The target is a DUF6438 domain-containing protein from a Flavobacteriales bacterium: MRTIVSLTTAALLLIGAGCGNTAKSTAGPGDEDASMYGGPNPTDSLFFSIERTPCFGKCPAYRIKVYRSGYATYEGISNVERLGQNRAWVGKDTLALLLKEAEAIGYFDLQDSYDRQVTDIPSTRLRMVSGARDKSILARAGVPPELKAFALRADELLLPMAWKRAPELGQ

The starting design is a 75-residue minibinder: NPEIDRVIRELETLLRKVRAGEPFSREELEKALDRGKSRIRYFQRRYGPDNEQVVKAQEAYVIAKQAVEKYLAAQ

A model of the two together, with the target as the first chain:
């Protein structure tokens, strides 16, 4: 009869197993510190940024910065569902995944610029900092397929997060 | 570059007036946007499409254009 109470201990195994992939879903809105939306931590440093510039058509335009702490900013400019200044927390697993996928495409060994003299297309501007490696890439034209895919992957990881509108402080 | 800043201010002024509901004809709004686009294309050729002021001017343009489209759709 008391061995059946020990079977409730088997439910404890479920607690340890379910958290491995929670960086995107459990880094949700309930865990965010109000100080995170009030301003940057002065000891924090940039980890990753992506900017999509406008075109004359309906190209999504925005800026995302992700700091080593997981503090992140999003500015929606045009042709995006979320406009204006926003803040979120990026989980450590998502930061690690961004770095892993960047390394998988040789991000730090790519060219600084992929550009042609064309006026009607947007640019993607990327930066990643990992230890001594600090690499910025301008991706406009002639972009390697793997870099284009990485930029889209960053969108997939970051855009669906629980972004909260930042107060209009500092005005 | 003061010429680029002037285009930014003109587009931001247009945006404020359109959002405030000031009266405009379709022709006035289309001409204002066409002039802005032409000036920004010239700046892109001269200074590069990734010049920071040129990017800001293009941002101001697309924001103003969306407001104009919303204004005209409500007429």
């Amino acid at each position: 009869m008391r061995t059946i109470v020990s079977l409730t201990t088997a439910a404890l195994l479920l607690i340890g197993a379910g958290c491995g992939n929670t960086a995107k879903s459990t880094a949700g809105p309930g865990d965010e510190d109000a100080s995170m939306y009030g301003g940057p931590n002065p000891t924090d440093s940039l980890f990753f940024s992506i900017e999509r510039t406008p075109c004359f058509g309906k190209c999504p335009a925005y800026r995302i910065k992700v700091y080593r702490s997981g503090y992140a900013t999003y500015e929606g400019i045009s042709n995006v569902e979320r406009l204006g200044q926003n803040r979120a927390w990026v989980g450590k697993d998502t930061l690690a995944l961004l770095l892993k996928e960047a390394e998988a495409i040789g991000y730090f060994d790519l060219q600084d610029s992929y550009d042609r003299q064309v006026t009607d297309i947007p640019s993607t501007r990327l930066r990643m900092v990992s230890g001594a490696r600090d690499k910025s890439i301008l991706a406009r034209a002639g972009v390697p397929p793997e870099l284009k895919a990485f930029a889209l992957r960053a969108d997939e990881l970051l855009l669906p997060m629980a972004w909260k509108r930042a107060p209009e402080l500092g005005q | 570059n003061p010429e680029i800043d002037r285009v930014i201010r003109e587009l931001e002024t247009l945006l404020r007036k359109v959002r405030a509901g000031e009266p405009f004809s379709r022709e006035e709004l289309e001409k204002a946007l066409d002039r802005g686009k032409s000036r920004i294309r010239y700046f892109q050729r001269r200074y590069g499409p990734d010049n920071e002021q040129v990017v800001k001017a293009q941002e101001a343009y697309v924001i103003a254009k969306q407001a104009v489209e919303k204004y005209l759709a409500a007429q």

The site combines a target loop, running from Thr53 through Pro54 and Phe56 to Lys58, with strands that present Glu51, Arg63, Ile77, Ser78, Arg125 and Leu138. The binder's second and third helices flank target Phe56, and the loop between them reaches target Arg125, Leu138 and Arg140. All structures and binding outcomes described here are predicted, and none is measured. Each candidate introduces mutations into the current lead, the best binder up to that point.

## Candidate 1: Val62Leu

Binder Val62, on the third helix, rests against target Pro54 and Ser78. On my reading of the prediction, Val62Leu is a loss for binding, and it is discarded. Leucine touches the same residues, and binder Asp50 gains a salt bridge to target Arg140. The contacts do not explain the loss, although the longer side chain may fit less comfortably.

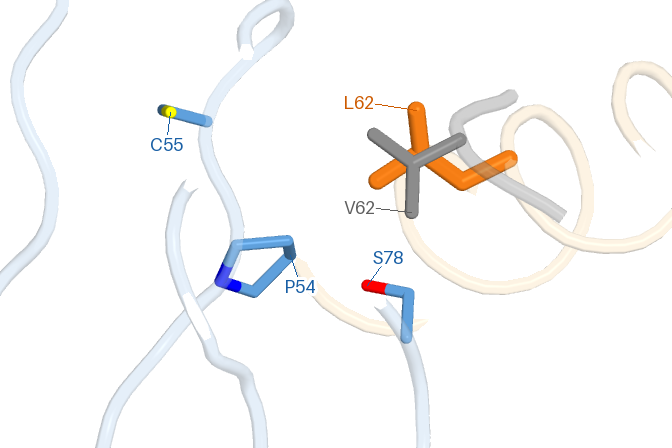
Val62Leu beside target Pro54, Cys55 and Ser78, with the old side chain in gray, the new one in orange and target residues in blue. Each close-up shows one of several predicted models, with close polar atoms joined by dashes; the text goes by what most predictions agree on, which may be fewer bonds.

## Candidate 2: Lys37Arg, Gln58Arg and Glu59Arg

Binder Lys37 touches target Phe56, and binder Gln58 lies along target Pro54, Cys55 and Phe56. Binder Glu59 forms a salt bridge with target Arg63 and meets target Pro54 and Ile77. Predicted binding after the three mutations is greatly reduced, so the current lead stands. Binder Arg37 and Arg58 still touch target Phe56, and the latter hydrogen-bonds to the backbone of target Pro54. Binder Arg59, however, faces target Arg63 with a like charge, a plausible cause that this candidate does not isolate.

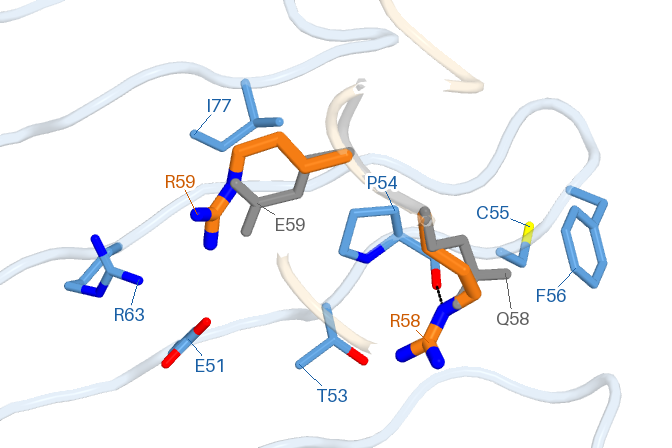
Glu59Arg and Gln58Arg with target Pro54, Phe56, Arg63 and Ile77.

## Candidate 3: Glu69Asp

Binder Glu69, late in the third helix, pairs with target Lys58. It seems that Glu69Asp is inconsequential for predicted binding, and glutamate is retained. The shorter aspartate makes no lasting contact with the target, which suggests that this salt bridge contributes little.

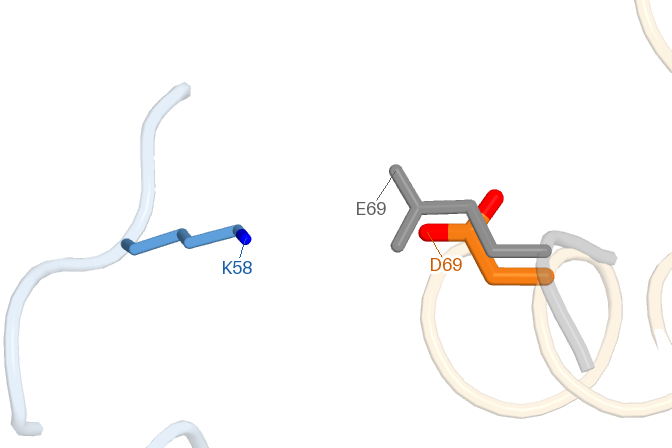
Glu69Asp with target Lys58.

## Candidate 4: Pro49Gln, Asp50His and Ile63Leu

In the binder loop, Pro49 leans on target Arg140, while Asp50 engages target Ser123, Arg125 and Leu138. Binder Ile63 only grazes target Ile77. I read the combination as a large predicted loss for binding, and it is rejected. The binder can no longer be placed reliably on the target. Losing proline's rigidity or aspartate's polar contacts could unsettle the loop, but the effects cannot be separated.

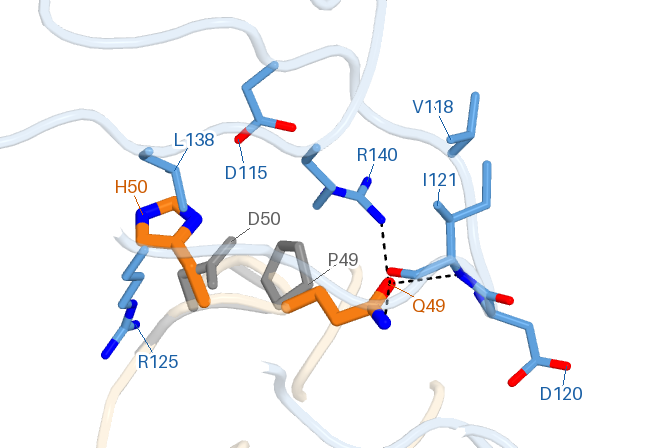
Asp50His and Pro49Gln with target Asp115, Arg125, Leu138 and Arg140.

## Candidate 5: Ile40Phe

Binder Ile40, on the second helix, sits against target Phe56. Modelled binding after Ile40Phe is sharply reduced, and isoleucine stays. No dependable bound structure emerges. A rigid aromatic ring is perhaps too large for a space already shared by several binder side chains.

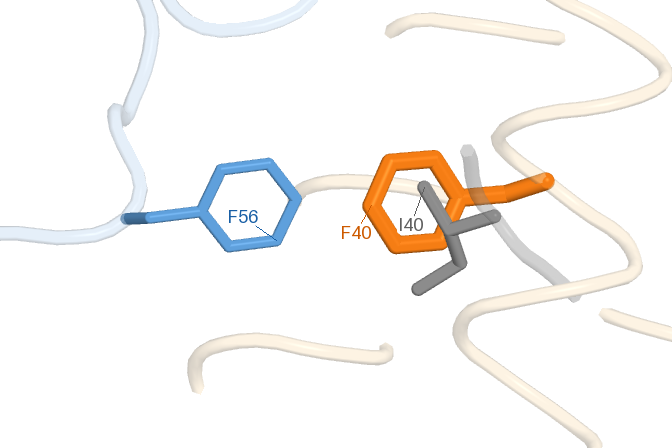
Ile40Phe with target Phe56.

## Candidate 6: Val55Trp

Binder Val55, early in the third helix, contacts target Thr53. Placed in the current lead, Val55Trp appears unfavorable to predicted binding and is dropped. Tryptophan reaches target Ser123, Arg125 and Leu138 instead. Meanwhile binder Asp50 loses its backbone hydrogen bond with target Arg125, and binder Gln58 and Glu59 lose contact with target Cys55 and Ile77, respectively. The bulky ring probably shifts the binder, at a cost that new hydrogen bonds from binder Gln66 to the target backbone do not repay.

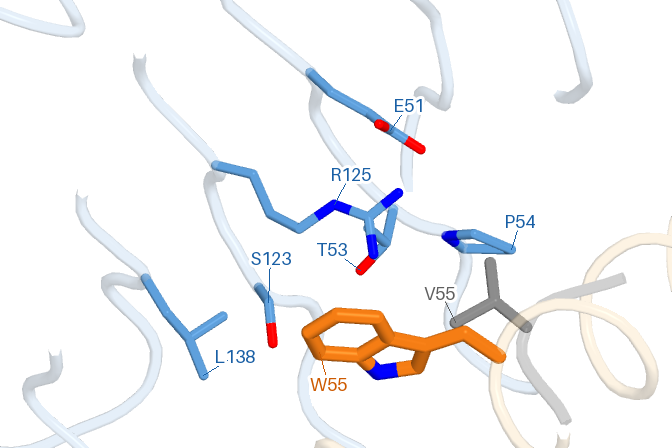
Val55Trp with target Thr53, Ser123, Arg125 and Leu138.

## Candidate 7: Glu59Met

Binder Glu59 pairs with target Arg63 but also lies near the negative charge of target Glu51. As I interpret the prediction, Glu59Met is a large loss for binding, and the current lead is unchanged. The complex has no trustworthy arrangement to inspect. Methionine offers similar length without charge, so nonpolar contact apparently cannot replace the salt bridge.

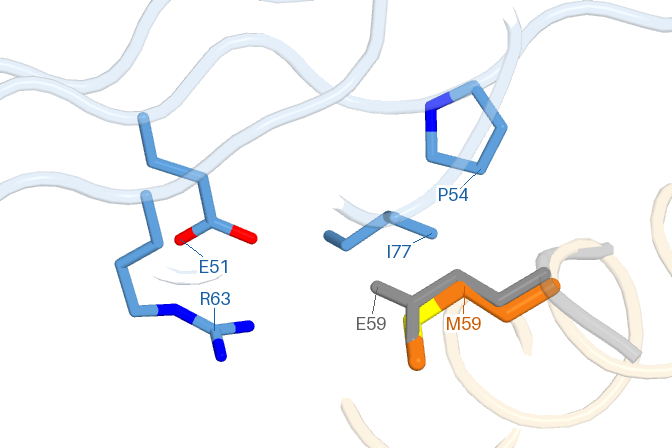
Glu59Met with target Glu51, Pro54, Arg63 and Ile77.

## Candidate 8: Gln58Leu

Binder Gln58 lays a polar side chain from the third helix across target Pro54, Cys55 and Phe56. Computed binding after Gln58Leu is improved, and this candidate becomes the current lead. Leucine covers the same residues, and binder Asp50 gains a salt bridge to target Arg140. That bridge also appeared in unsuccessful candidates, so the likelier explanation is that leucine suits this nonpolar patch and avoids the cost of stripping water from an amide.

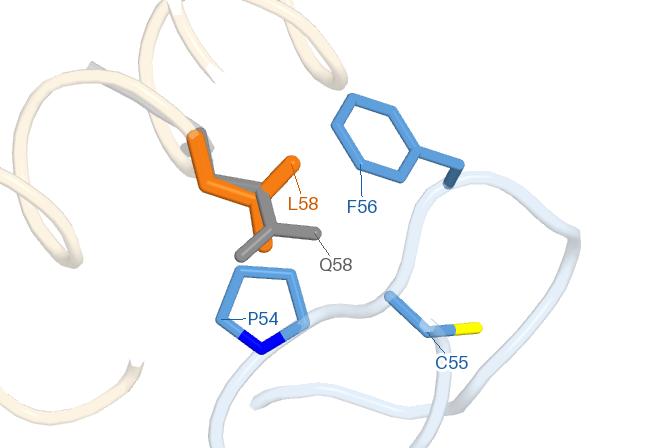
Gln58Leu with target Pro54, Cys55 and Phe56.

## Candidate 9: Gln44Lys, Val55Phe and Leu58Val

Binder Gln44 touches target Phe56, binder Val55 touches target Thr53, and binder Leu58 covers target Pro54 to Phe56. Together, the mutations seem strongly unfavorable to predicted binding, and none is kept. The binder's position becomes uncertain. Phenylalanine may crowd its surroundings, while valine may be too short to cover the patch, but no single mutation can be blamed.

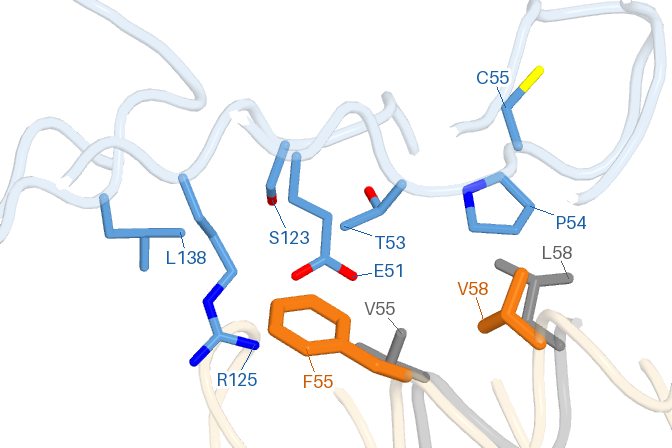
Val55Phe and Leu58Val with target Thr53, Pro54, Cys55 and Arg125.

## Candidate 10: Gly36Ala, Asp50Thr and Lys65Arg

Binder Gly36, on the second helix, has no stable target contact, and binder Lys65 only brushes target Phe56. Binder Asp50 bridges to target Arg125 and Arg140 and hydrogen-bonds to target Ser123, but lies near negatively charged target Asp115. I take this set to be a predicted gain for binding, and all three mutations enter the current lead.

Binder Thr50 keeps only the backbone hydrogen bond with target Arg125 and the contact with target Leu138. Binder Arg65 hydrogen-bonds to the backbone of target Phe56 and Gly57, despite nearby target Lys58. Binder Arg41 and Gln66 lose their links to target Asp120 and Asn79, respectively. Relief of repulsion, the new hydrogen bonds and alanine's preference for helices may each contribute.

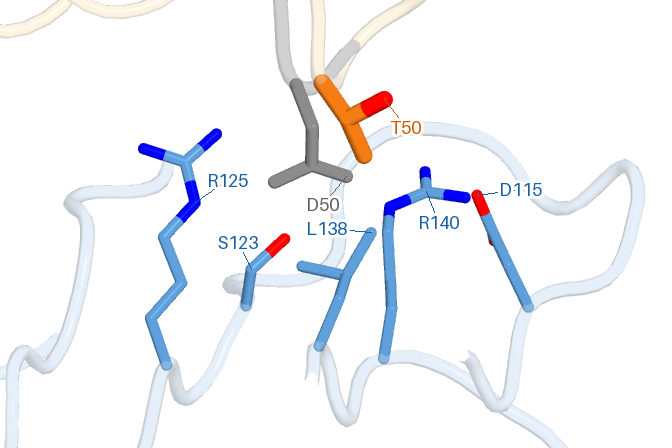
Asp50Thr with target Asp115, Ser123, Arg125, Leu138 and Arg140.

## Candidate 11: Ile40Leu

Binder Ile40 still lies against target Phe56. Predicted binding after Ile40Leu is essentially unchanged, so isoleucine remains. Leucine makes the same contact. Taken with Ile40Phe, this suggests that the position tolerates different branching more readily than added bulk.

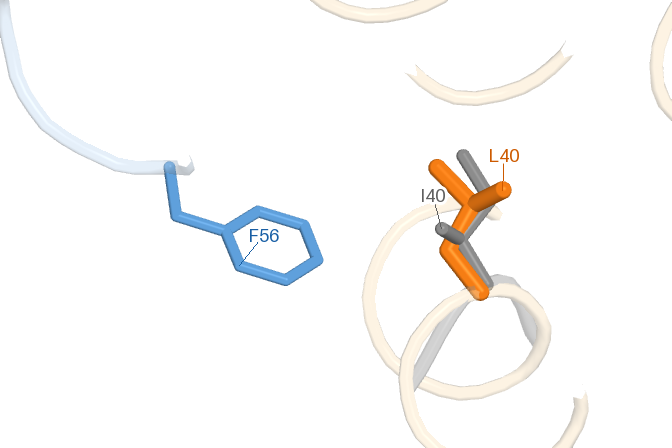
Ile40Leu with target Phe56.

## Candidate 12: Glu59His, Arg65Glu and Glu69Asp

Binder Glu59 and Glu69 pair with target Arg63 and Lys58, respectively, and binder Arg65 bonds to the target loop's backbone. In the current lead, these mutations appear highly unfavorable to modelled binding and are set aside. Binder His59 touches only target Ile77, the other two new residues disengage, and binder Val62 and Ile63 lose contact with target Pro54 and Ile77. Since Glu69Asp alone was neutral earlier, the changes at binder positions 59 and 65 are the likelier causes.

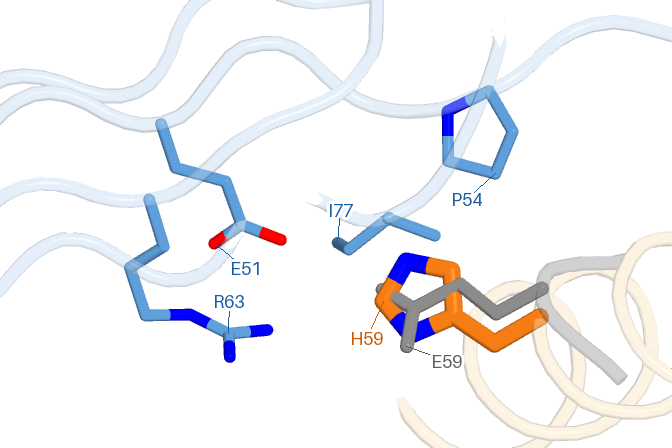
Glu59His with target Glu51, Pro54, Arg63 and Ile77.

## Candidate 13: Lys37Gln, Arg41Lys and Glu59Gln

Binder Lys37 and Arg41 border target Phe56, while binder Glu59 holds target Arg63. In my reading, the three mutations are a predicted loss for binding, and they are not adopted. Binder Gln37 and Lys41 preserve the contact with target Phe56, but binder Gln59 retains only target Ile77, and the packing of binder Val62 and Ile63 loosens again. Glutamine nearly matches glutamate in shape, so the missing charge is the probable, though not isolated, cause.

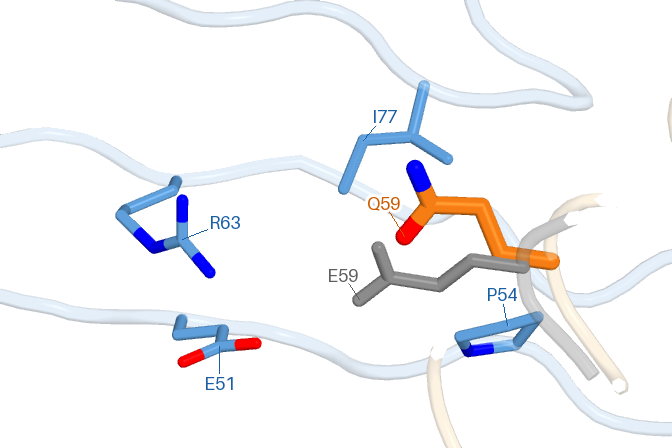
Glu59Gln with target Glu51, Pro54, Arg63 and Ile77.

## Candidate 14: Glu59Asn

Binder Glu59 combines its salt bridge with packing against target Pro54 and Ile77. Expected binding after Glu59Asn is greatly reduced, and glutamate stays. Asparagine keeps both packing contacts but loses target Arg63, and binder Val62 and Ile63 again lose contacts, although binder Gln66 regains target Asn79. The salt bridge apparently outweighs any repulsion from target Glu51 and may help seat the third helix.

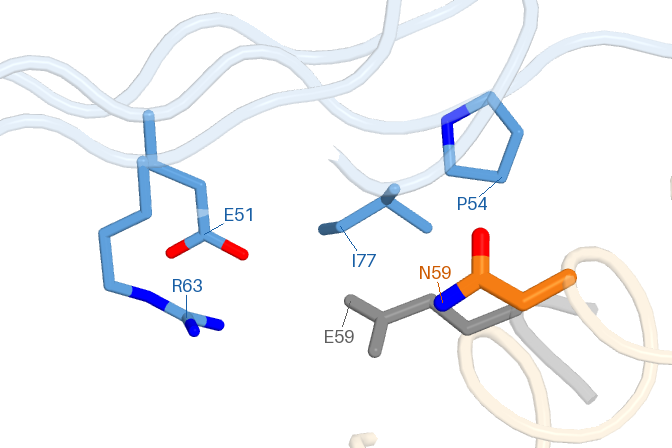
Glu59Asn with target Glu51, Pro54, Arg63 and Ile77.

## Candidate 15: Arg41Tyr, Val62Gly and Arg65Lys

Binder Arg41 touches target Phe56, binder Val62 meets target Pro54 and Ser78, and binder Arg65 bonds to the backbone of target Phe56 and Gly57. This combination seems severely unfavorable to computed binding and is rejected. No reliable complex is obtained. Glycine removes a packing side chain and may weaken the helix, tyrosine may crowd the site, and lysine offers fewer hydrogen-bond donors, but their shares are unknown.

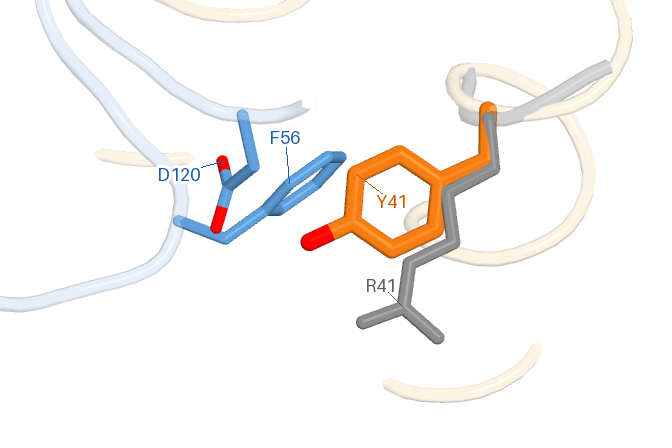
Arg41Tyr, with the variant laid onto the earlier design's pose, beside target Phe56 and Asp120.

## Candidate 16: Thr50His

Binder Thr50 touches target Leu138 and shares a backbone hydrogen bond with target Arg125. I regard Thr50His as a large predicted loss for binding, so threonine is retained. Histidine keeps both interactions and adds a hydrogen bond to target Asp115, leaving the result unexplained by contacts. Its ring may fit this loop poorly, which would also agree with candidate 4.

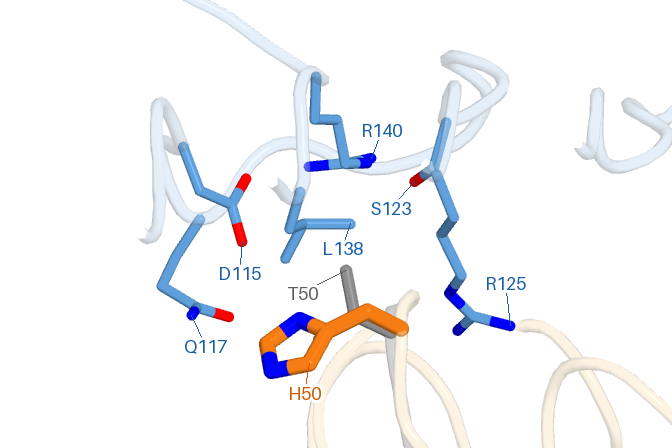
Thr50His with target Asp115, Arg125 and Leu138.

## Candidate 17: Val7Thr, Gln53Glu and Val55Gln

Binder Val7, on the first helix, and Gln53, on the third, have no persistent target contacts, whereas binder Val55 touches target Thr53. Predicted binding after these mutations is improved, and all three join the current lead. Binder Gln55 keeps that contact and adds hydrogen bonds to target Glu51 and Arg125, while binder Thr7 and Glu53 remain unengaged. An amide can donate to a carboxylate and accept from an arginine, making Val55Gln a plausible contributor, although it is not tested alone.

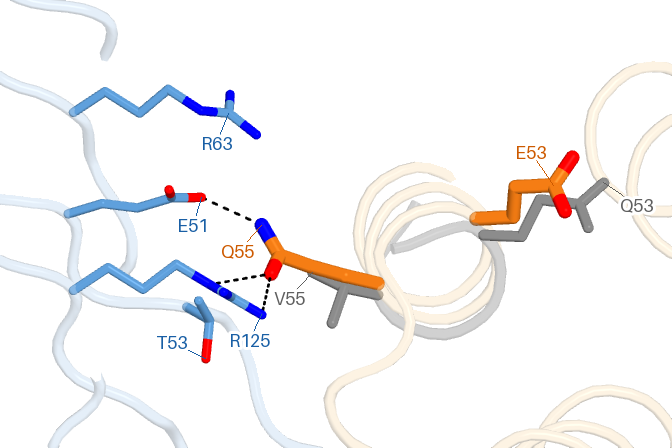
Val55Gln and Gln53Glu with target Glu51, Thr53, Arg63 and Arg125.

## The resulting design and the target's preferences

Candidate 17 is the best design overall and is predicted to bind far better than the starting design. It carries Val7Thr, Gly36Ala, Asp50Thr, Gln53Glu, Val55Gln, Gln58Leu and Lys65Arg.

Its sequence is: NPEIDRTIRELETLLRKVRAGEPFSREELEKALDRAKSRIRYFQRRYGPTNEEVQKALEAYVIARQAVEKYLAAQ

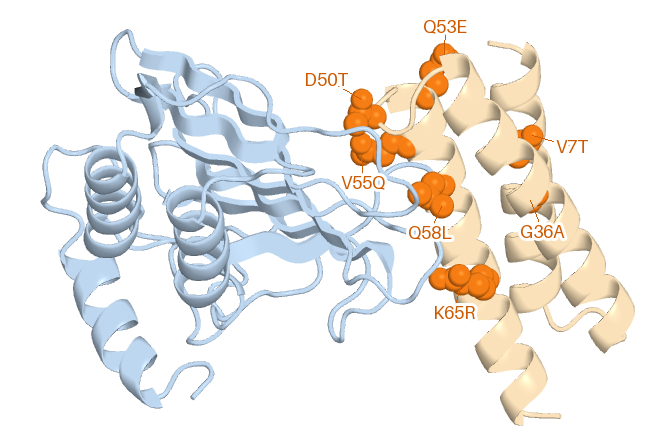
The whole final complex, with the target in pale blue, the binder in pale orange and the side chains that differ from the start as orange spheres.

The predictions favor a binder that surrounds target Pro54 and Phe56 with well-fitted nonpolar surface. On the binder, this means leucine at 58, isoleucine or leucine at 40 and valine at 62, alongside Tyr61 and the long side chains of Lys37 and Arg41. They also consistently favor glutamate at binder position 59, opposite target Arg63, since every candidate that replaces it fares worse. Binder Thr50 beside target Leu138, binder Gln55 between target Glu51 and Arg125, and binder Arg65 against the target loop's backbone are supported only as parts of combined changes. The salt bridge from binder Glu69 appears dispensable.

The predictions disfavor neutral or positive replacements at binder position 59, histidine at 50, leucine at 62, and aromatic bulk at 40 or 55. At this site, they reward side chains matched in size and polarity more reliably than side chains that simply reach more of the target.